Designing a minibinder for a methionine-rich site on a TfoX N-terminal domain

This site on the TfoX N-terminal domain-containing protein posed a mixed chemical problem. Its strands and loops carried flexible, greasy methionines and several phenylalanines, with lysines and arginines among them, and an 86-residue helical minibinder had to accommodate both kinds of surface. The structures and binding effects below were all computed, so they are plausible estimates and not measurements.

Target sequence: MAYDNFLADRIRLCLKEKHISFEEKKMMGGLCFMVEDKMCVGVVKDNLMARIDPDIYDKALQKKGCREMDFTGRPMKGFVFVEPEGIDLDQDLNYWIQLCLKYNPKAKSSKKKQP

Starting binder: QPPHVSDKRAEELALRFFDAVLKDDDKAARSAFEAMKREGVSSEQFRAAALEQGDQEALDLGFLLAVRMGPEALDIGRVLYEVIMQ

Here is the predicted structure of the unmutated complex.
């Protein structure tokens, strides 16, 4: 099994409750939720993958279960994994999803078809 | 001194990678990555191709794939991160 379908269902319900339009994209056994055609939040195995404001990155890393996504020792600010202990409660999952949704409109898009 | 591919060839391989990513074709994406690695596509050549990419989905999913591939895809993962965040 490549990613936790129960976590994916929890994310779907959270986004639907907030009236957020999204698309799901599978890639290499991960699941990415695209909001406004940009990566917003995802599932990698049993971890949440969160795209958050780089300005709150260092503070976010102090939260239970949150860790860097960087495998080179040089951080990729704005992208974190959150382990199950950090998203076990629905309110904890909601916290991360809200951070992702807050950042998403600020995230840059390279699409050139916009009027 | 290792051989260098032309900018045109590097762009062709990078576009093959992005096309495969958009089609959710894991085998083709991995094959294009291996070709870029084997033929010596530089980080700067890949960056140029990524900047020409007009589809944000391709950039985001390519980044996710690079992260999941791990250390072997470090260079393209870092480039995609920088392009996405600029």
């Amino acid at each position: 099994m490549a990613y936790d379908n129960f976590l994916a269902d929890r994310i779907r319900l959270c986004l639907k409750e907030k009236h957020i339009s999204f698309e799901e994209k599978k890639m290499m056994g991960g699941l990415c939720f695209m909001v406004e055609d940009k990566m917003c939040v995802g599932v990698v195995k049993d971890n949440l993958m969160a795209r958050i404001d780089p300005d709150i990155y260092d503070k976010a890393l102090q939260k239970k279960g949150c860790r860097e996504m960087d495998f080179t020792g040089r951080p990729m600010k704005g992208f974190v994994f959150v382990e199950p202990e950090g998203i076990d409660l629905d309110q904890d999952l909601n916290y991360w999803i809200q951070l992702c949704l807050k950042y998403n409109p600020k995230a840059k898009s390279s699409k050139k078809k916009q009027p | 001194q290792p051989p260098h591919v032309s900018d045109k060839r590097a762009e062709e391989l990078a576009l093959r990678f992005f096309d495969a990513v958009l089609k959710d074709d894991d085998k083709a994406a991995r094959s294009a990555f291996e070709a870029m690695k084997r033929e010596g596509v530089s980080s700067e050549q890949f960056r140029a191709a990524a900047l020409e990419q007009g589809d944000q989905e391709a950039l985001d999913l390519g980044f996710l794939l690079a992260v999941r591939m791990g250390p072997e895809a470090l260079d393209i993962g870092r480039v995609l991160y920088e392009v996405i965040m600029q």

In the starting model, binder helix 4 placed Asp60, Phe63 and Leu64 against target methionines, while helix 5 brought Tyr81 and Met85 against target Phe79. Each candidate was built from and compared with the best design so far, called the template.

R78E left predicted binding essentially unchanged. Binder Arg78, on helix 5, had hydrogen-bonded to the backbone of target Arg74 and Pro75 while sitting near Arg74's positive charge. Glutamate gave up those bonds for a salt bridge with Arg74. Gain and loss may have cancelled, and the edit was not kept.

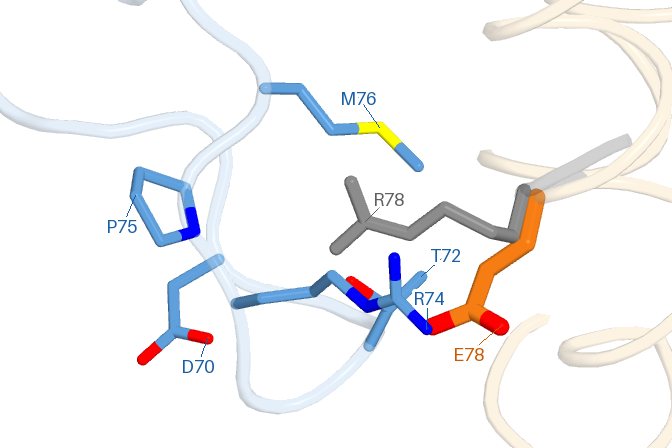
R78E near target Arg74 and Pro75, with the old side chain in gray, the new one in orange and target residues in blue. Here and below, any dashes link polar atoms that lie close in one sampled model; a bond that most other predictions lack is treated as absent in the text.

D26F/D60V/F63I was predicted to weaken binding greatly. In the template, binder Asp26 lay against target Met28, Asp60 hydrogen-bonded to the backbone of target Met39, and Phe63 nestled among target Met39, Met69, Met76 and Phe79. The candidate could not be placed reliably. Losing a hydrogen bond and a ring from helix 4 was a plausible cause, but no edit was isolated.

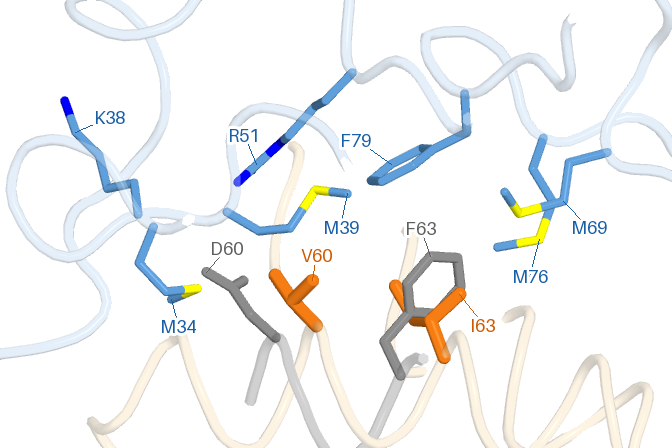
F63I and D60V with target Met39, Arg51, Met69, Met76 and Phe79.

With A66V, predicted binding stayed about level. This helix 4 position only grazed target Phe71 as either alanine or valine, so the extra carbons apparently found little to cover.

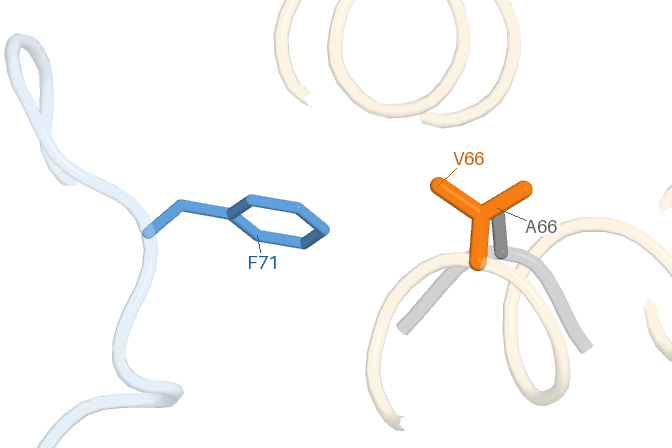
A66V beside target Phe71.

Y81I sharply reduced predicted binding. Binder Tyr81 had rested on target Met76 and Phe79 and hydrogen-bonded to the backbone of target Lys77, and without it no dependable complex emerged. Isoleucine is hydrophobic but lacks the ring, reach and hydroxyl, which suggested that greasiness alone was insufficient here.

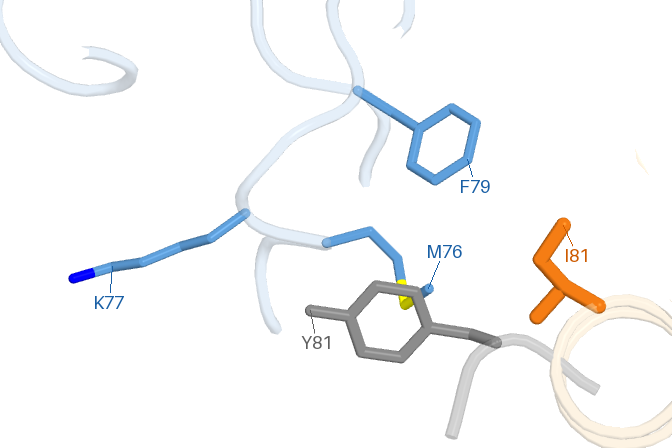
Y81I with target Met76, Lys77 and Phe79.

R78P made no appreciable difference to predicted binding. Proline lost the hydrogen bonds to target Arg74 and Pro75, removed the like-charge pairing and leaned on target Phe71. Since even a residue that often strains helices was tolerated, binder Arg78 probably contributed little on balance.

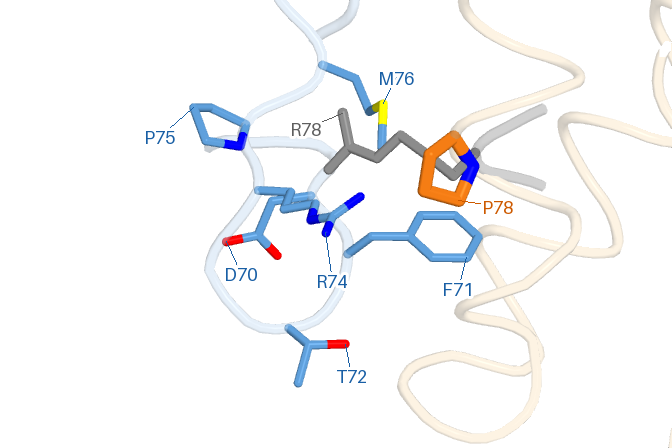
R78P near target Phe71, Arg74 and Pro75.

Predicted binding fell steeply with R30Y/L64K/L74F, which yielded no trustworthy pose. Binder Arg30 had made no consistent contact, Leu74 had touched target Phe71, and Leu64 had sat against target Met27 and Met49. Burying a lysine's charge among methionines seemed the likeliest problem, although the other edits could have contributed.

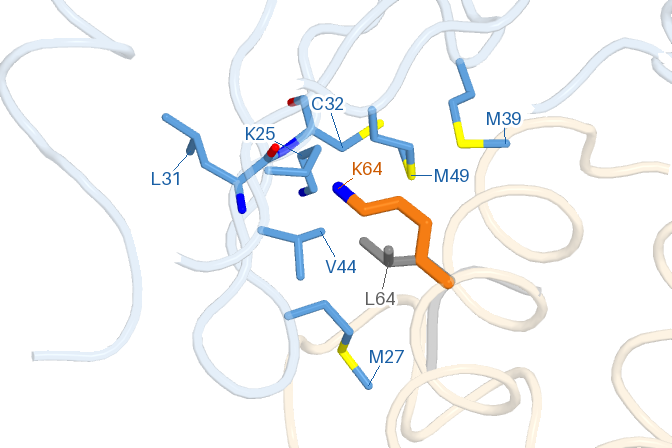
L64K laid onto the template's pose, near target Met27, Cys32, Met39 and Met49.

For D26M/E57D/M85F, predicted binding was also much reduced. Binder Asp26 had contacted target Met28, Glu57 had formed a salt bridge with target Lys25, and Met85 had fitted against target Pro54 and Phe79. A shorter acid might miss its partner, and a rigid ring might not fit where methionine did, but no credible pose was available to check either idea.

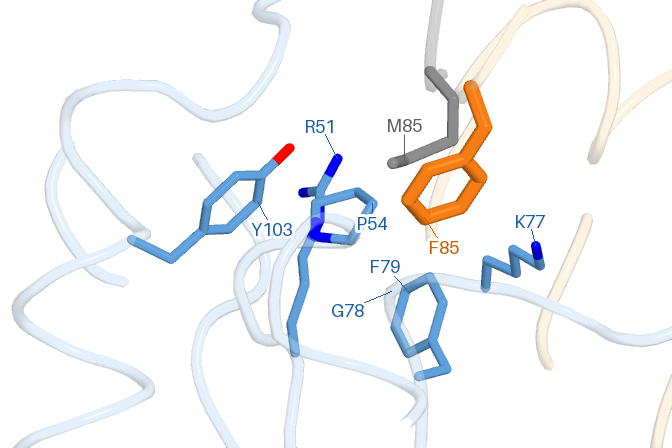
M85F with target Pro54, Phe79 and Tyr103.

L64F greatly improved predicted binding. Where binder Leu64 had reached target Met27 and Met49, phenylalanine kept both and added Gly30, Leu31, Cys32, Met39 and Val44. The larger ring appeared to fill a hydrophobic pocket on the target's strands that leucine had left partly empty, and aromatic rings generally pair well with sulfur-containing side chains. Binder Asp60 also gained a salt bridge with target Arg51. This candidate became the template.

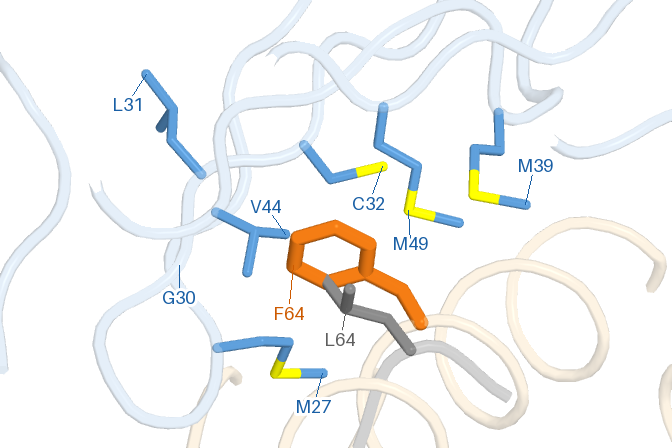
L64F among target Met27, Gly30, Leu31, Cys32, Met39, Val44 and Met49.

L74K was predicted to strengthen binding further. In the new template, binder Leu74 on helix 5 lay against target Thr72. Lysine did the same, while binder Ala66 settled onto target Phe71. A long side chain with a charged tip may suit that polar loop residue, though the contacts explained the gain only partly. The template now carried L64F/L74K.

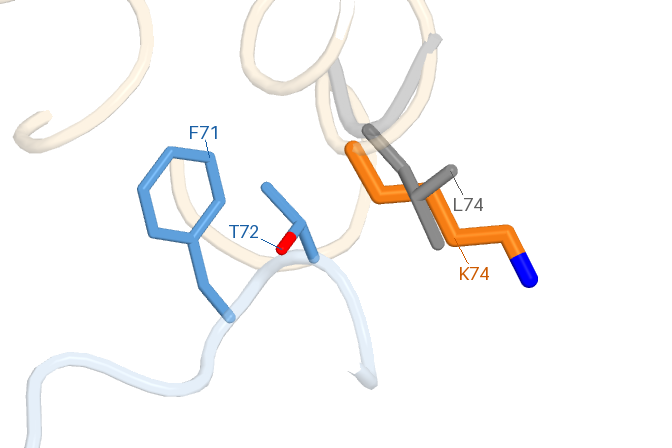
L74K beside target Phe71 and Thr72.

Predicted binding was about the same after F63Y. The binder's ring still met target Met39, Met69, Phe71 and Phe79, although it lost Met49 and Met76. The added hydroxyl seemed tolerable but brought no advantage, and Phe63 stayed.

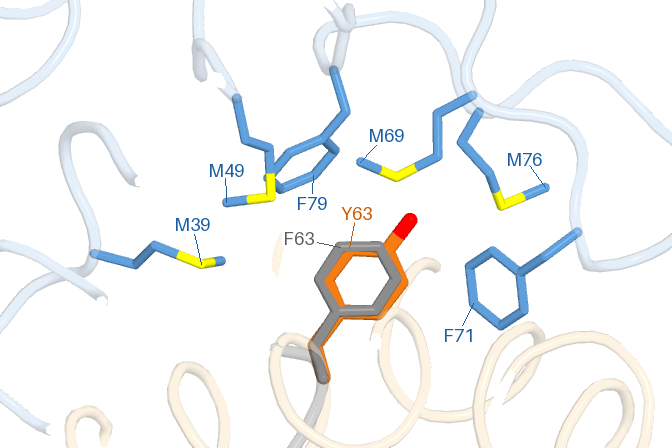
F63Y among target Met39, Met69, Phe71, Met76 and Phe79.

D60E reduced predicted binding. Glutamate preserved both the hydrogen bond to target Met39's backbone and the salt bridge with Arg51, and it also touched target Lys38. However, binder Asp26 and Leu61 lost target Met27, and binder Phe63 lost target Met49. Accommodating the extra methylene may have nudged the neighbouring packing apart.

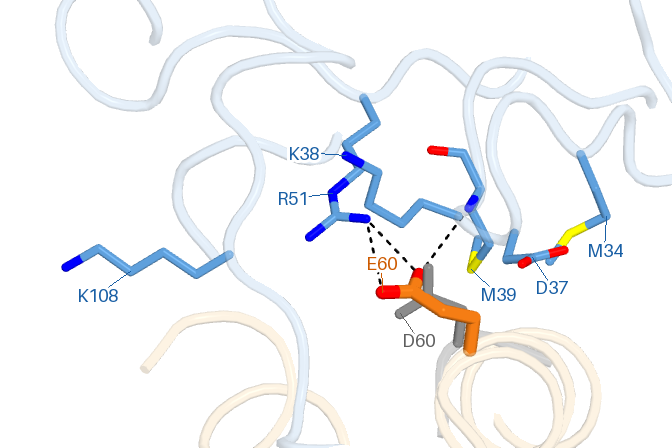
D60E with target Lys38, Met39 and Arg51.

Q56G had little effect on predicted binding. Binder Gln56, at the start of helix 4, had lain along target Lys108 and Ser109. Glycine instead made a hydrogen bond between its backbone and that of target Ser110, and binder Asp24 gained a salt bridge with target Lys25. The side chain looked dispensable, but the edit was not adopted.

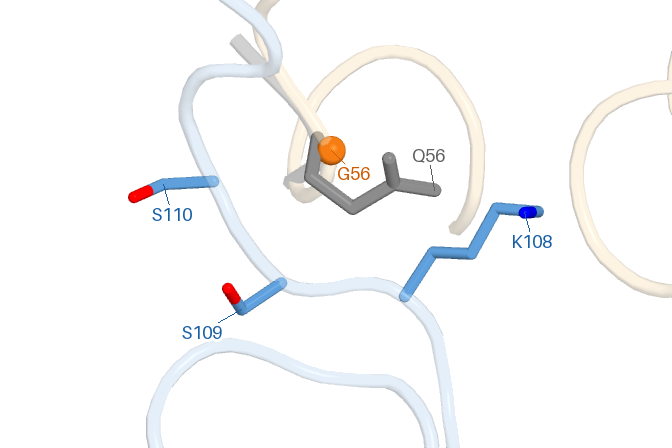
Q56G beside target Lys108, Ser109 and Ser110.

V21K/D24A/F64L was predicted to weaken binding severely, leaving no reliable pose. It removed the pocket-filling ring, put a charge where binder Val21 had met target Met27, and trimmed the barely engaged loop residue Asp24. The starting binder had docked with Leu64, so that reversion alone might not account for the whole loss.

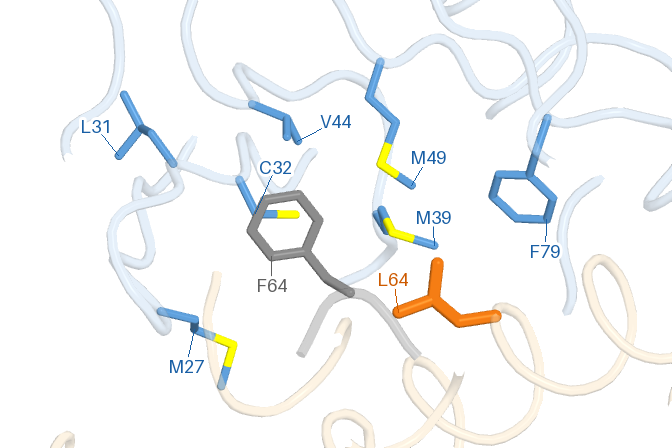
F64L laid onto the template's pose, among target Met27, Cys32, Met39, Val44 and Met49.

F64Q on its own greatly reduced predicted binding, and the binder could not be positioned with confidence. A polar amide in the pocket lined by target Met27, Cys32, Val44 and Met49 would presumably shed water at a cost while replacing little of the ring's packing.

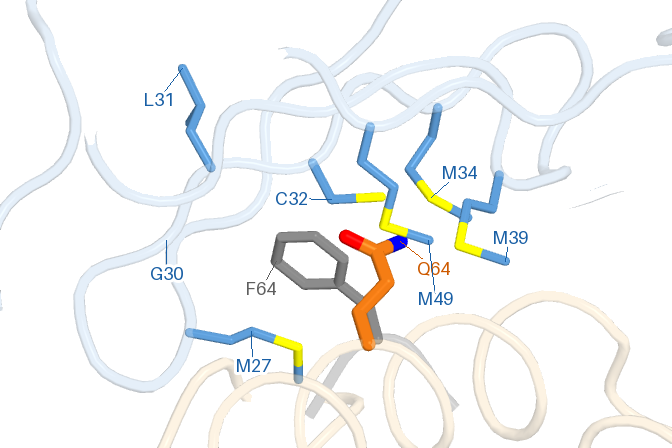
F64Q laid onto the template's pose, near target Met27, Cys32, Met39 and Met49.

With D26V/L61A/Y81D, predicted binding dropped far below the template's. Binder Leu61 had spanned target Lys25, Met27, Cys32 and Met34, whereas alanine reached only Met27. Binder Val26 still touched target Met28 but lost the hydrogen bond to its backbone and the contact with Met27. Binder Asp81 kept target Met76 but lost Phe79 and the bond to Lys77. All three positions gave something up, so the blame could not be apportioned.

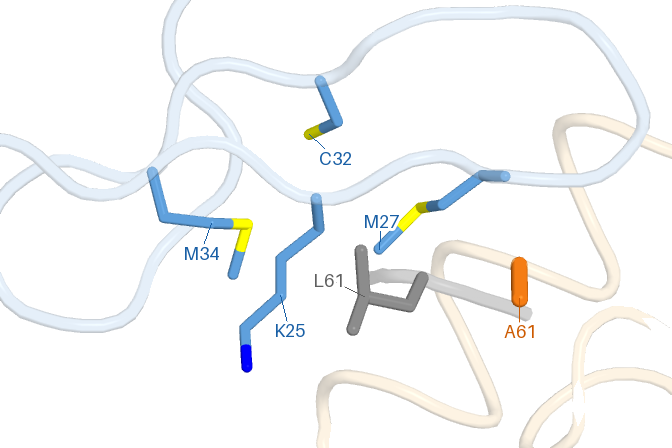
L61A with target Lys25, Met27, Cys32 and Met34.

F63L/M69L/R78E left predicted binding roughly unchanged. Binder Leu63 retained only target Met76 and Phe79 from the ring's contacts, while Leu69 closed in on target Met28 and Glu78 paired with target Arg74. Either leucine was adequate at position 63 or the other edits compensated for it. The template stayed as it was.

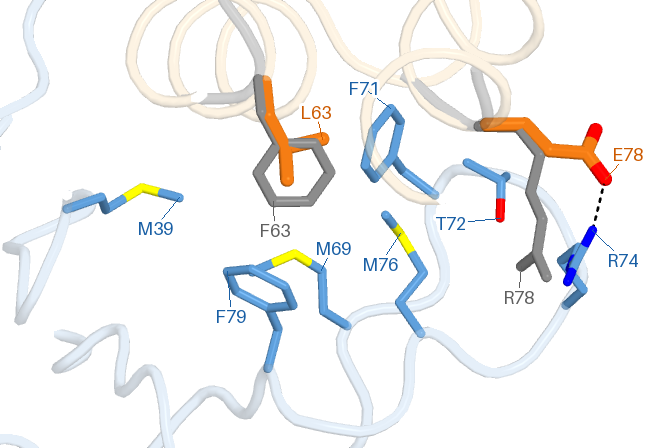
F63L and R78E near target Met39, Arg74, Met76 and Phe79.

D24N/F63W/Q86R was likewise about neutral for predicted binding. Tryptophan covered much the same patch as binder Phe63, apart from target Phe71. Binder Asn24 hydrogen-bonded to target Lys26's backbone, and the backbone of Arg86 bonded to target Lys108 as that of binder Val83 let go. These looked like even trades, and none was carried forward.

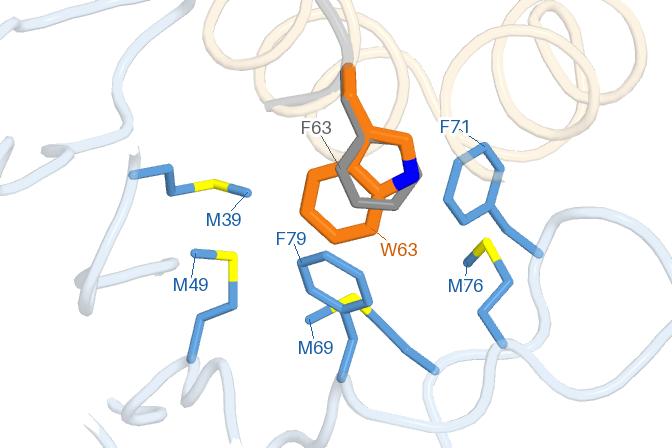
F63W among target Met39, Met49, Met69, Met76 and Phe79.

F63S caused a large reduction in predicted binding and gave no convincing complex. Small, polar serine presumably could not cover the target methionines and phenylalanines around binder position 63. Taken with the candidates bearing tyrosine, leucine and tryptophan, this pointed to a need for hydrophobic bulk, with some freedom of shape.

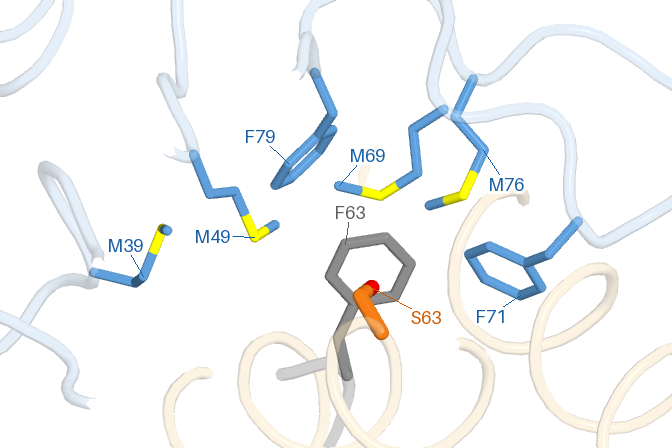
F63S with target Met39, Met69, Phe71, Met76 and Phe79.

D24L/D55N/P71S improved predicted binding. In the binder's loops, Asp24 had only skimmed the target, but leucine rested on target Lys25 and Met27. Asn55 just brushed target Ser110, and Ser71, like the proline before it, hardly met target Phe71. Binder Gln56 also gained packing and a backbone hydrogen bond with target Ser110. Wider hydrophobic cover from Leu24 was a reasonable explanation, but that edit was never tested alone. All three were kept.

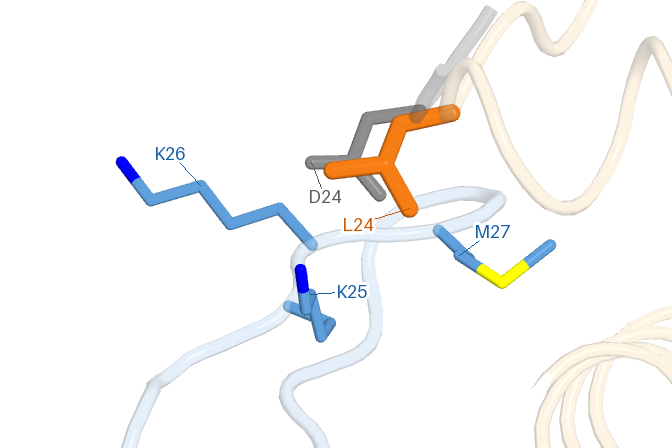
D24L beside target Lys25, Lys26 and Met27.

The best design overall carried D24L/D55N/L64F/P71S/L74K. Its interface was modelled with confidence, and its predicted binding was greatly improved over the start.

Final binder: QPPHVSDKRAEELALRFFDAVLKLDDKAARSAFEAMKREGVSSEQFRAAALEQGNQEALDLGFFLAVRMGSEAKDIGRVLYEVIMQ

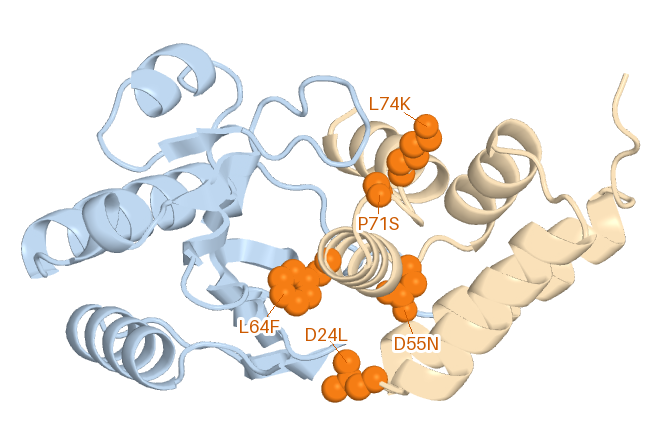
The final complex, with the target in pale blue, the binder in pale orange and side chains that differ from the start as orange spheres.

For this target, the predictions favored large hydrophobic side chains on binder helix 4, laid across the methionine-rich surface. Position 64 did best with phenylalanine and far worse with leucine or glutamine. Position 63 accepted phenylalanine or tyrosine, and leucine or tryptophan alongside other edits, but not serine. On helix 5, Tyr81 was strongly preferred to isoleucine, probably because it combined ring packing with a hydrogen bond. Position 60 favored aspartate over the longer glutamate for engaging target Met39 and Arg51.

Binder Val21, Leu24, Leu61 and Met85 extended the hydrophobic cover, although they were only varied in combination with other edits. Toward the edges, the predictions preferred lysine to leucine at position 74 and were indifferent to the edits tried at 56, 66 and 78. Above all, they argued against small, polar or charged replacements for the rings at binder positions 63, 64 and 81.